# Edits to a minibinder against the TGA10 DOG1 domain

The target is the DOG1 domain of the Arabidopsis thaliana transcription factor TGA10.

Target sequence: AAVFDMEYARWLEEQQRLLNELRVATQEHLSENELRMFVDTCLAHYDHLINLKAMVAKTDVFHLISGAWKTPAERCFLWMGGFRPSEIIKVIVNQIEPLTEQQIVGICGLQQSTQEAEEALSQGLEALNQSLSDSIVSDSLPPASAPLPPHLSNFMSHMSLALNKLSALEGFVLQADNLRHQTIHRLNQLLTTRQEARCLLAVAEYFHRLQALSSLWLAR

Starting binder: DELSEEEREELRGYAEEFYQMFKDHTLSVQRAAMRLVPAYSPRFARYFLEYWLKVDGENPNLKELIKEFLN

This is the structural model for those sequences.
Amino acid sequence: AAVFDMEYARWLEEQQRLLNELRVATQEHLSENELRMFVDTCLAHYDHLINLKAMVAKTDVFHLISGAWKTPAERCFLWMGGFRPSEIIKVIVNQIEPLTEQQIVGICGLQQSTQEAEEALSQGLEALNQSLSDSIVSDSLPPASAPLPPHLSNFMSHMSLALNKLSALEGFVLQADNLRHQTIHRLNQLLTTRQEARCLLAVAEYFHRLQALSSLWLAR
Amino acid sequence: DELSEEEREELRGYAEEFYQMFKDHTLSVQRAAMRLVPAYSPRFARYFLEYWLKVDGENPNLKELIKEFLN
Repeated sequence: AAVFDMEYARWLEEQQRLLNELRVATQEHLSENELRMFVDTCLAHYDHLINLKAMVAKTDVFHLISGAWKTPAERCFLWMGGFRPSEIIKVIVNQIEPLTEQQIVGICGLQQSTQEAEEALSQGLEALNQSLSDSIVSDSLPPASAPLPPHLSNFMSHMSLALNKLSALEGFVLQADNLRHQTIHRLNQLLTTRQEARCLLAVAEYFHRLQALSSLWLAR
Repeated sequence: DELSEEEREELRGYAEEFYQMFKDHTLSVQRAAMRLVPAYSPRFARYFLEYWLKVDGENPNLKELIKEFLN
């Protein structure tokens, strides 16, 4: 957990540097190929974050889910270790205008399919949470003071089920990150290089405003 | 209170059975499970950790979880 938080802080610092370079590049009269280099560098940096999160999911998935590595305002929008990608599309769409009719149709379709995948994952997690809750509140839990559980074989059955459900939870978090990665990739395929650059900057500005909002709340 | 020899043998059997289920999961799952086991039986939780230490004391996941569990 502490190792991830330090690596995430380093990742954020490098992210800021790359985004500042991208911002300058968009303000200059660079060719599409020159701008593409800056955009691709920023996208590759997100791949590094996905890899960091995949490693943490295997060591402490609840750290990702809890959002202890995020500011309070960011935690308000946390879903399965990150933001919902369909909501990010909604937030930034006005920042990448003008869009062709074909781009609008493609982005709307992507937003819809992404939201449907999110709902499927959310339903799976809800079913898992209900199953875990039923196991905890069942009458099969032994008294804590007992020398040995009266039905230790039942305890072993419940623990086996709990292990499998915890493993499934890990899988849902990884699938959510896969959805975030696929959504960004598909969105980039719909946009021009200049629109991609504006998209990346808009996302960064949105999260910067959330971080600033957290600071205002804490300062009172 | 001391356990009878039969109770100790029974606990060893359950600890071994649980370990066989437990050992092949990620540290993430193992960490979560070690938070649940004491809620079911604090005595078994302690006995299981002693068992795991005895059979695979150099396991890096065990070394990590002992720091968290004992603190």

All structures and outcomes here are computed rather than measured, and real binding may differ.

## Helix 2 and its neighbours

The L27->Y variant of the binder is predicted to lose affinity, so the starting design remains the incumbent, the best so far. At the start of helix 2, tyrosine keeps leucine's backbone hydrogen bond with target K58 and its packing against target T59. Helix 1 gains contacts while binder R31 loses its hydrogen bond to the T59 backbone, a mixed picture that does not clearly explain the loss.

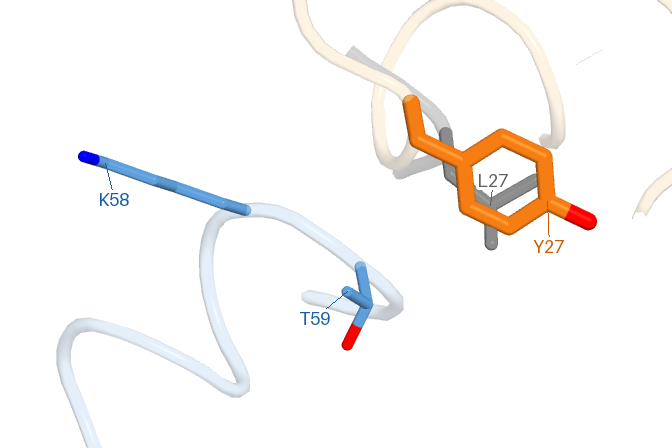
L27->Y beside target K58 and T59, with the old side chain gray, the new one orange and target residues blue. Throughout, dashed lines are the polar contacts of just the one model drawn; the discussion ignores those that don't recur across predictions.

If the binder is given A32->G, it will likely bind the target far worse. The alanine methyl on helix 2 rests against target F62 and L166, and without it the binder cannot be placed reliably. This hydrophobic patch probably needs a side chain to cover it.

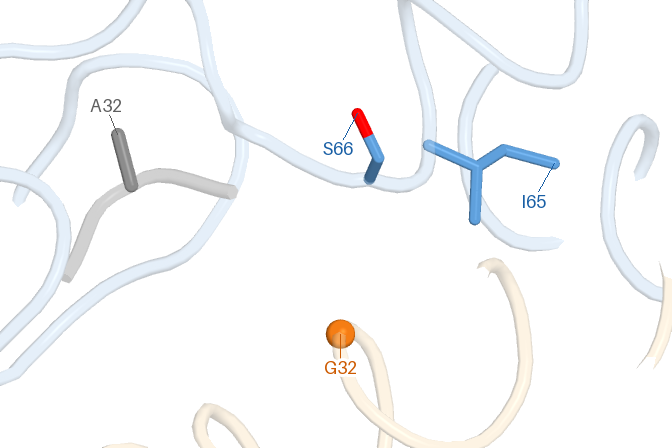
A32->G with target I65 and S66, the old binder overlaid on the new pose.

Predicted affinity after F22->V, R31->N and R43->Q stands far below that of the incumbent. Binder F22 on helix 1 only grazes target L163, while R31 on helix 2 and R43 on helix 3 hydrogen-bond to the target backbone at T59 and P147, respectively. The mutant has no dependable binding mode. Shorter amides may not reach as arginine does, but no edit can be singled out.

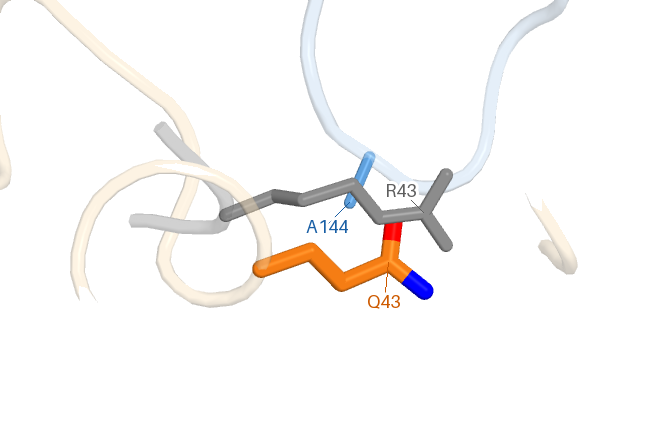
R43->Q with target A144, the old binder overlaid on the new pose.

The complex between the target and the L27->I, A32->V, L36->I mutant is expected to hold far less tightly than the incumbent's. Before these helix 2 edits, binder L27 meets target K58 and T59, A32 meets target F62 and L166, and L36 skims target M159, A162 and L166. Afterwards the binder's position is uncertain. Several new beta-branched side chains may together strain the helix or its fit.

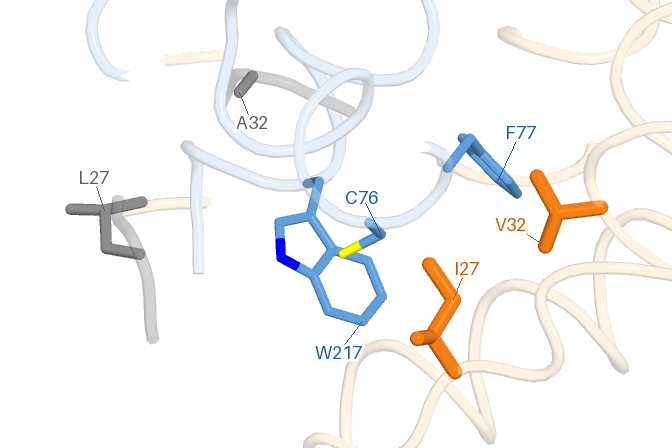
L27->I and A32->V with target C76, F77 and W217, the old binder overlaid on the new pose.

## Helix 3 and the loops

In the predictions, F44->P appears to compromise binding. Phenylalanine on helix 3 lies against target F155; proline also touches target H151 and L152, but the binder shifts. Binder Y14 loses target L152 and binder Y40 loses F155, although the binder's N-terminal end gains contacts. Proline, which lacks a backbone NH, may distort the helix.

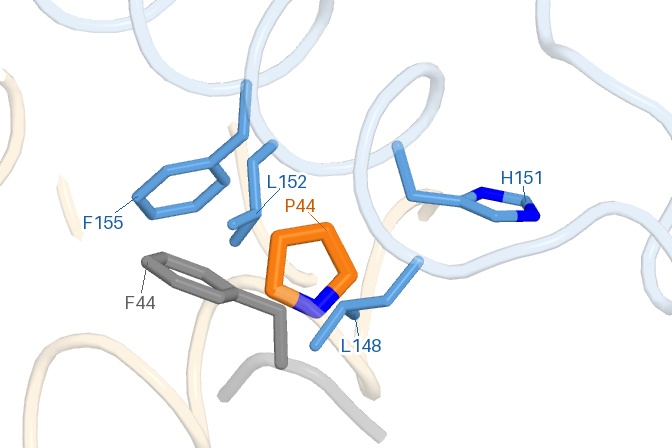
F44->P among target L148, H151, L152 and F155.

The H25->F variant suffers a large loss of computed affinity. Histidine, in the loop before helix 2, leans on target L163, whereas the mutant yields no trustworthy complex. With polar target N164 and S167 nearby, a ring unable to hydrogen-bond may be a poor match.

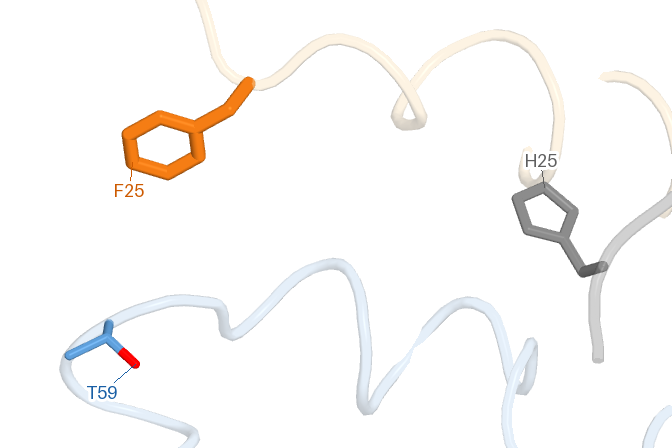
H25->F with target T59, the old binder overlaid on the new pose.

Given G57->P, the binder will likely bind slightly better, and this mutant becomes the incumbent. Neither residue at this loop position keeps a contact with the target, so the interface offers no explanation. Proline may stiffen the loop.

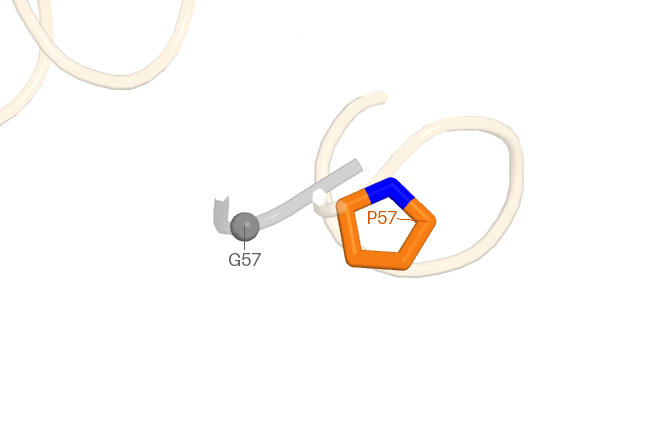
G57->P, with no target residue close enough to draw.

## Helix 1 and the turn into helix 2

Modelled affinity after E10->M falls below that of the incumbent. Glutamate on helix 1 has no lasting target contact, while methionine reaches target P149. Other contacts also form, but binder E17 and Y40 lose target M156 and M159, respectively. Packing gained at the edge may not repay packing lost at the centre.

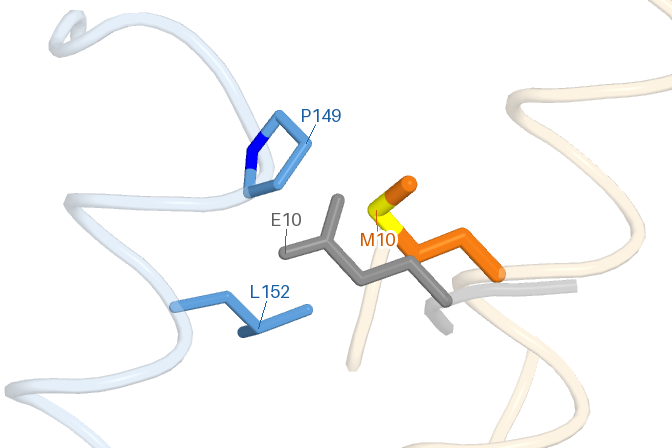
E10->M near target P149 and L152.

The complex with the M21->L, T26->S, A32->T mutant is predicted to be less tight than the incumbent's. On helix 1, leucine keeps target S160 but loses target L163. In the loop, serine retains the hydrogen bond to target E170 but gives up threonine's packing against it and target K58. Binder T32 still covers target F62 and L166. Despite new contacts elsewhere, thinner packing and a lost backbone bond between binder L27 and target K58 may explain the result, though the edits are not separated.

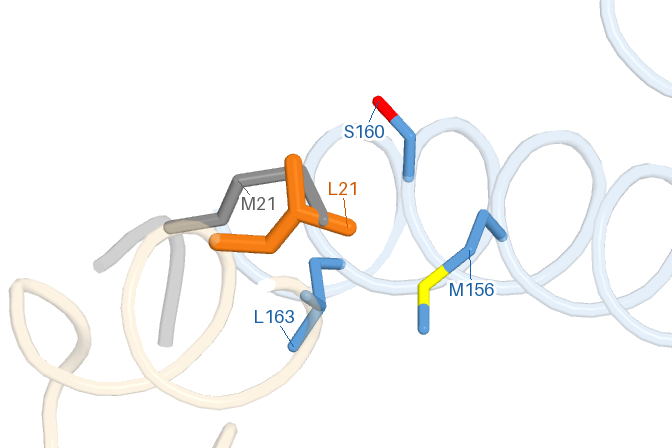
M21->L beside target M156, S160 and L163.

By the calculations, F18->L, Q20->E and H25->R together appear to boost binding, and all three enter the incumbent. On helix 1, L18 preserves phenylalanine's contacts with target M156 and M159, and position 20 stays clear of the target. Where histidine only rested on target L163, R25 also hydrogen-bonds to its backbone and to target N164 and S167. Binder M21 and F22 gain packing as S28, Y40 and F44 lose some. Arginine's reach and hydrogen-bond donors plausibly suit this site, but no mutant isolates its contribution.

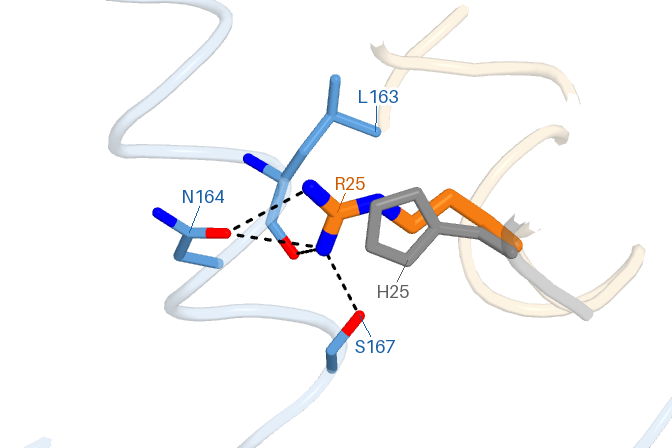
H25->R beside target L163, N164 and S167.

## The helix 2 face and the interface rim

The L36->I variant roughly keeps its predicted affinity and is not carried forward. Either isomer on helix 2 touches target M159, suggesting that similar hydrophobic bulk suffices. Binder F44 picks up target F155 and M156, while binder V29 loses target L163.

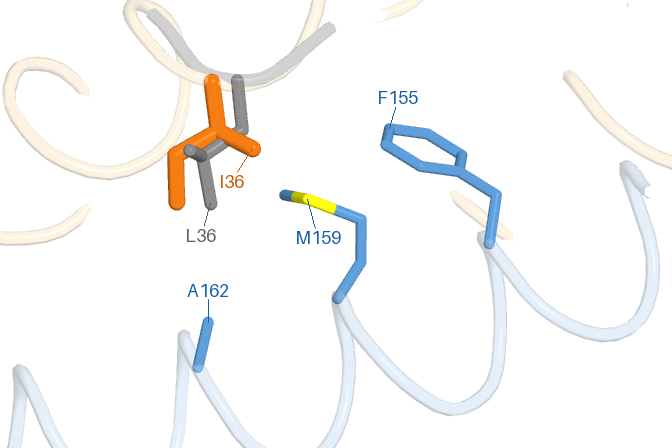
L36->I near target F155, M159 and A162.

If the binder receives S28->T, it is expected to bind slightly better, and the edit joins the incumbent. Both residues, early in helix 2, hydrogen-bond to the target backbone from A57 through V61. Packing narrows from target T59, D60 and V61 to V61 alone, and binder V29 loses target E170, so the contacts do not explain the gain. Threonine may hold the hydroxyl more rigidly.

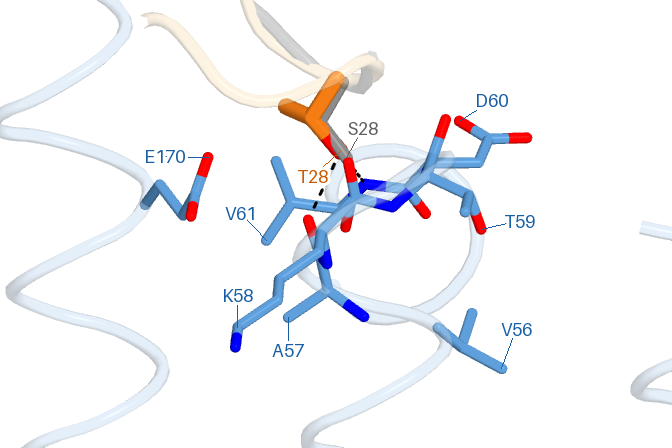
S28->T with target V56 through V61 and E170.

Computed affinity after E10->R stands about level with that of the incumbent, which is retained. Glutamate now just brushes target L148, and arginine finds no stable partner, although binder L3 and F44 gain contacts with that target loop. This peripheral position seems to accept either charge.

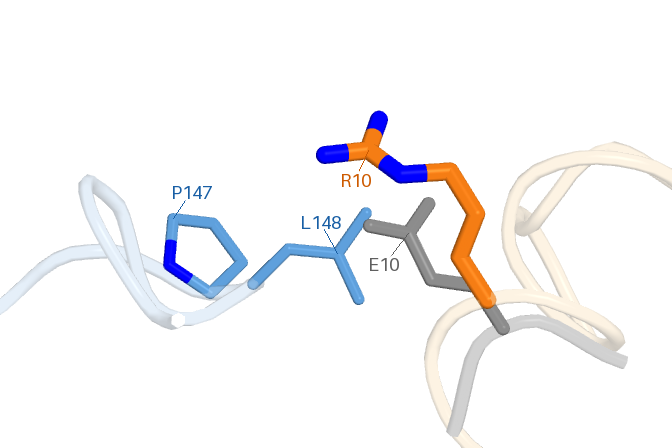
E10->R near target P147 and L148.

The complex with the A32->T mutant is modelled as about as tight as the incumbent's, and alanine stays. Both side chains sit against target F62 and L166. The site apparently has room for threonine, which hints that this edit did not drive the earlier loss alongside M21->L and T26->S, although the background differs.

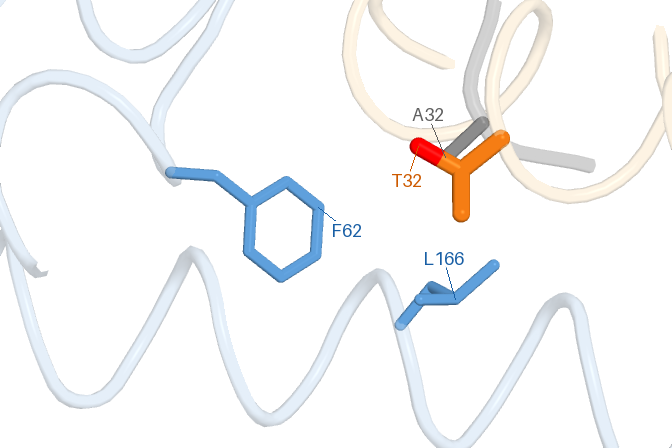
A32->T against target F62 and L166.

In the prediction for the current incumbent, L27->Y appears to be neutral and is not adopted. Contacts with target K58 and T59 again persist, and binder R31 again loses its bond to T59, while binder F44 gains target F155. Since the same edit weakens the starting design's predicted binding, its cost seems to depend on the surrounding sequence.

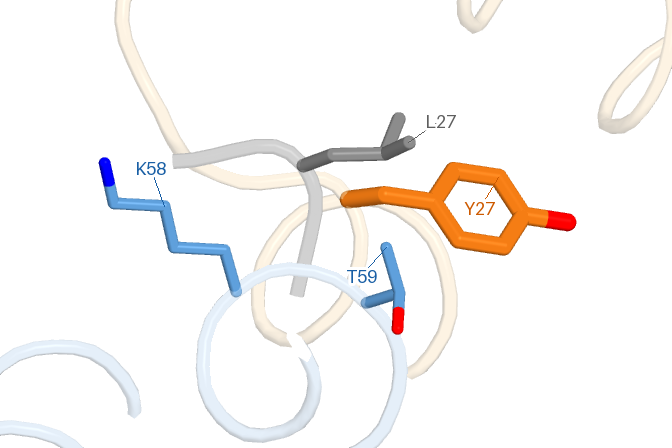
L27->Y next to target K58 and T59.

The F22->W, T26->A, L27->D variant is predicted to lose a great deal of affinity. In the incumbent, F22 lies against target M159 and L163, T26 hydrogen-bonds to target E170, and L27 engages target K58 and T59. No reliable arrangement emerges for the mutant. Tryptophan's bulk, the missing hydroxyl or the new negative charge could each contribute.

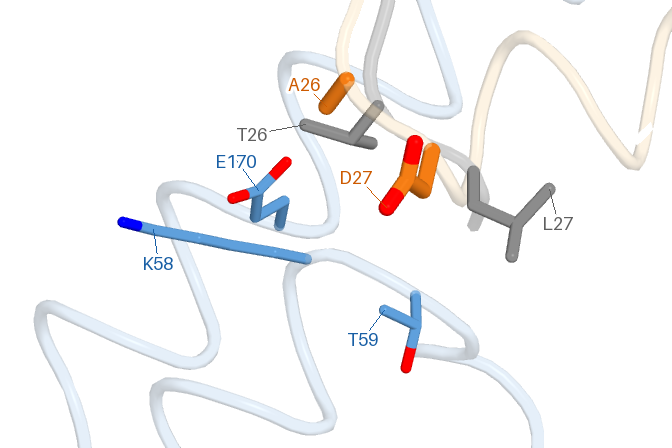
L27->D and T26->A with target K58, T59 and E170, the old binder overlaid on the new pose.

## The whole interface

The best design carries F18->L, Q20->E, H25->R, S28->T and G57->P. It is predicted to bind far better than the starting binder, with a confidently modelled interface.

Final binder: DELSEEEREELRGYAEELYEMFKDRTLTVQRAAMRLVPAYSPRFARYFLEYWLKVDPENPNLKELIKEFLN

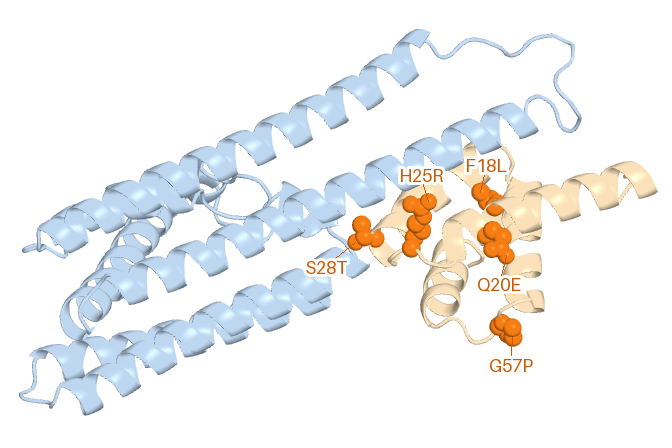
The final complex, with the target pale blue, the binder pale orange and the changed side chains as orange spheres.

The predictions favor a hydrophobic binder face against target L152, F155, M156, M159, L163 and L166. Binder Y14, L18, M21 and F22 supply it from helix 1, and V29, L36, V37 and Y40 from helix 2, with isoleucine also accepted at 36. Binder position 32 suits a small side chain, alanine or threonine, over target F62 and L166.

Beside this face, they favor polar anchors: arginine at 25 toward target N164 and S167, though its gain comes with other edits; threonine at 26 toward target E170; and threonine, narrowly over serine, at 28 toward the target backbone from A57 to V61. Away from the interface, proline at 57 helps slightly.

They disfavor glycine at binder position 32, phenylalanine at 25, proline at 44 and methionine at 10, and tyrosine at 27 is neutral at best. Combined edits that strip hydrogen-bonding groups, shorten the arginines or load helix 2 with beta-branched residues also fare poorly in the predictions.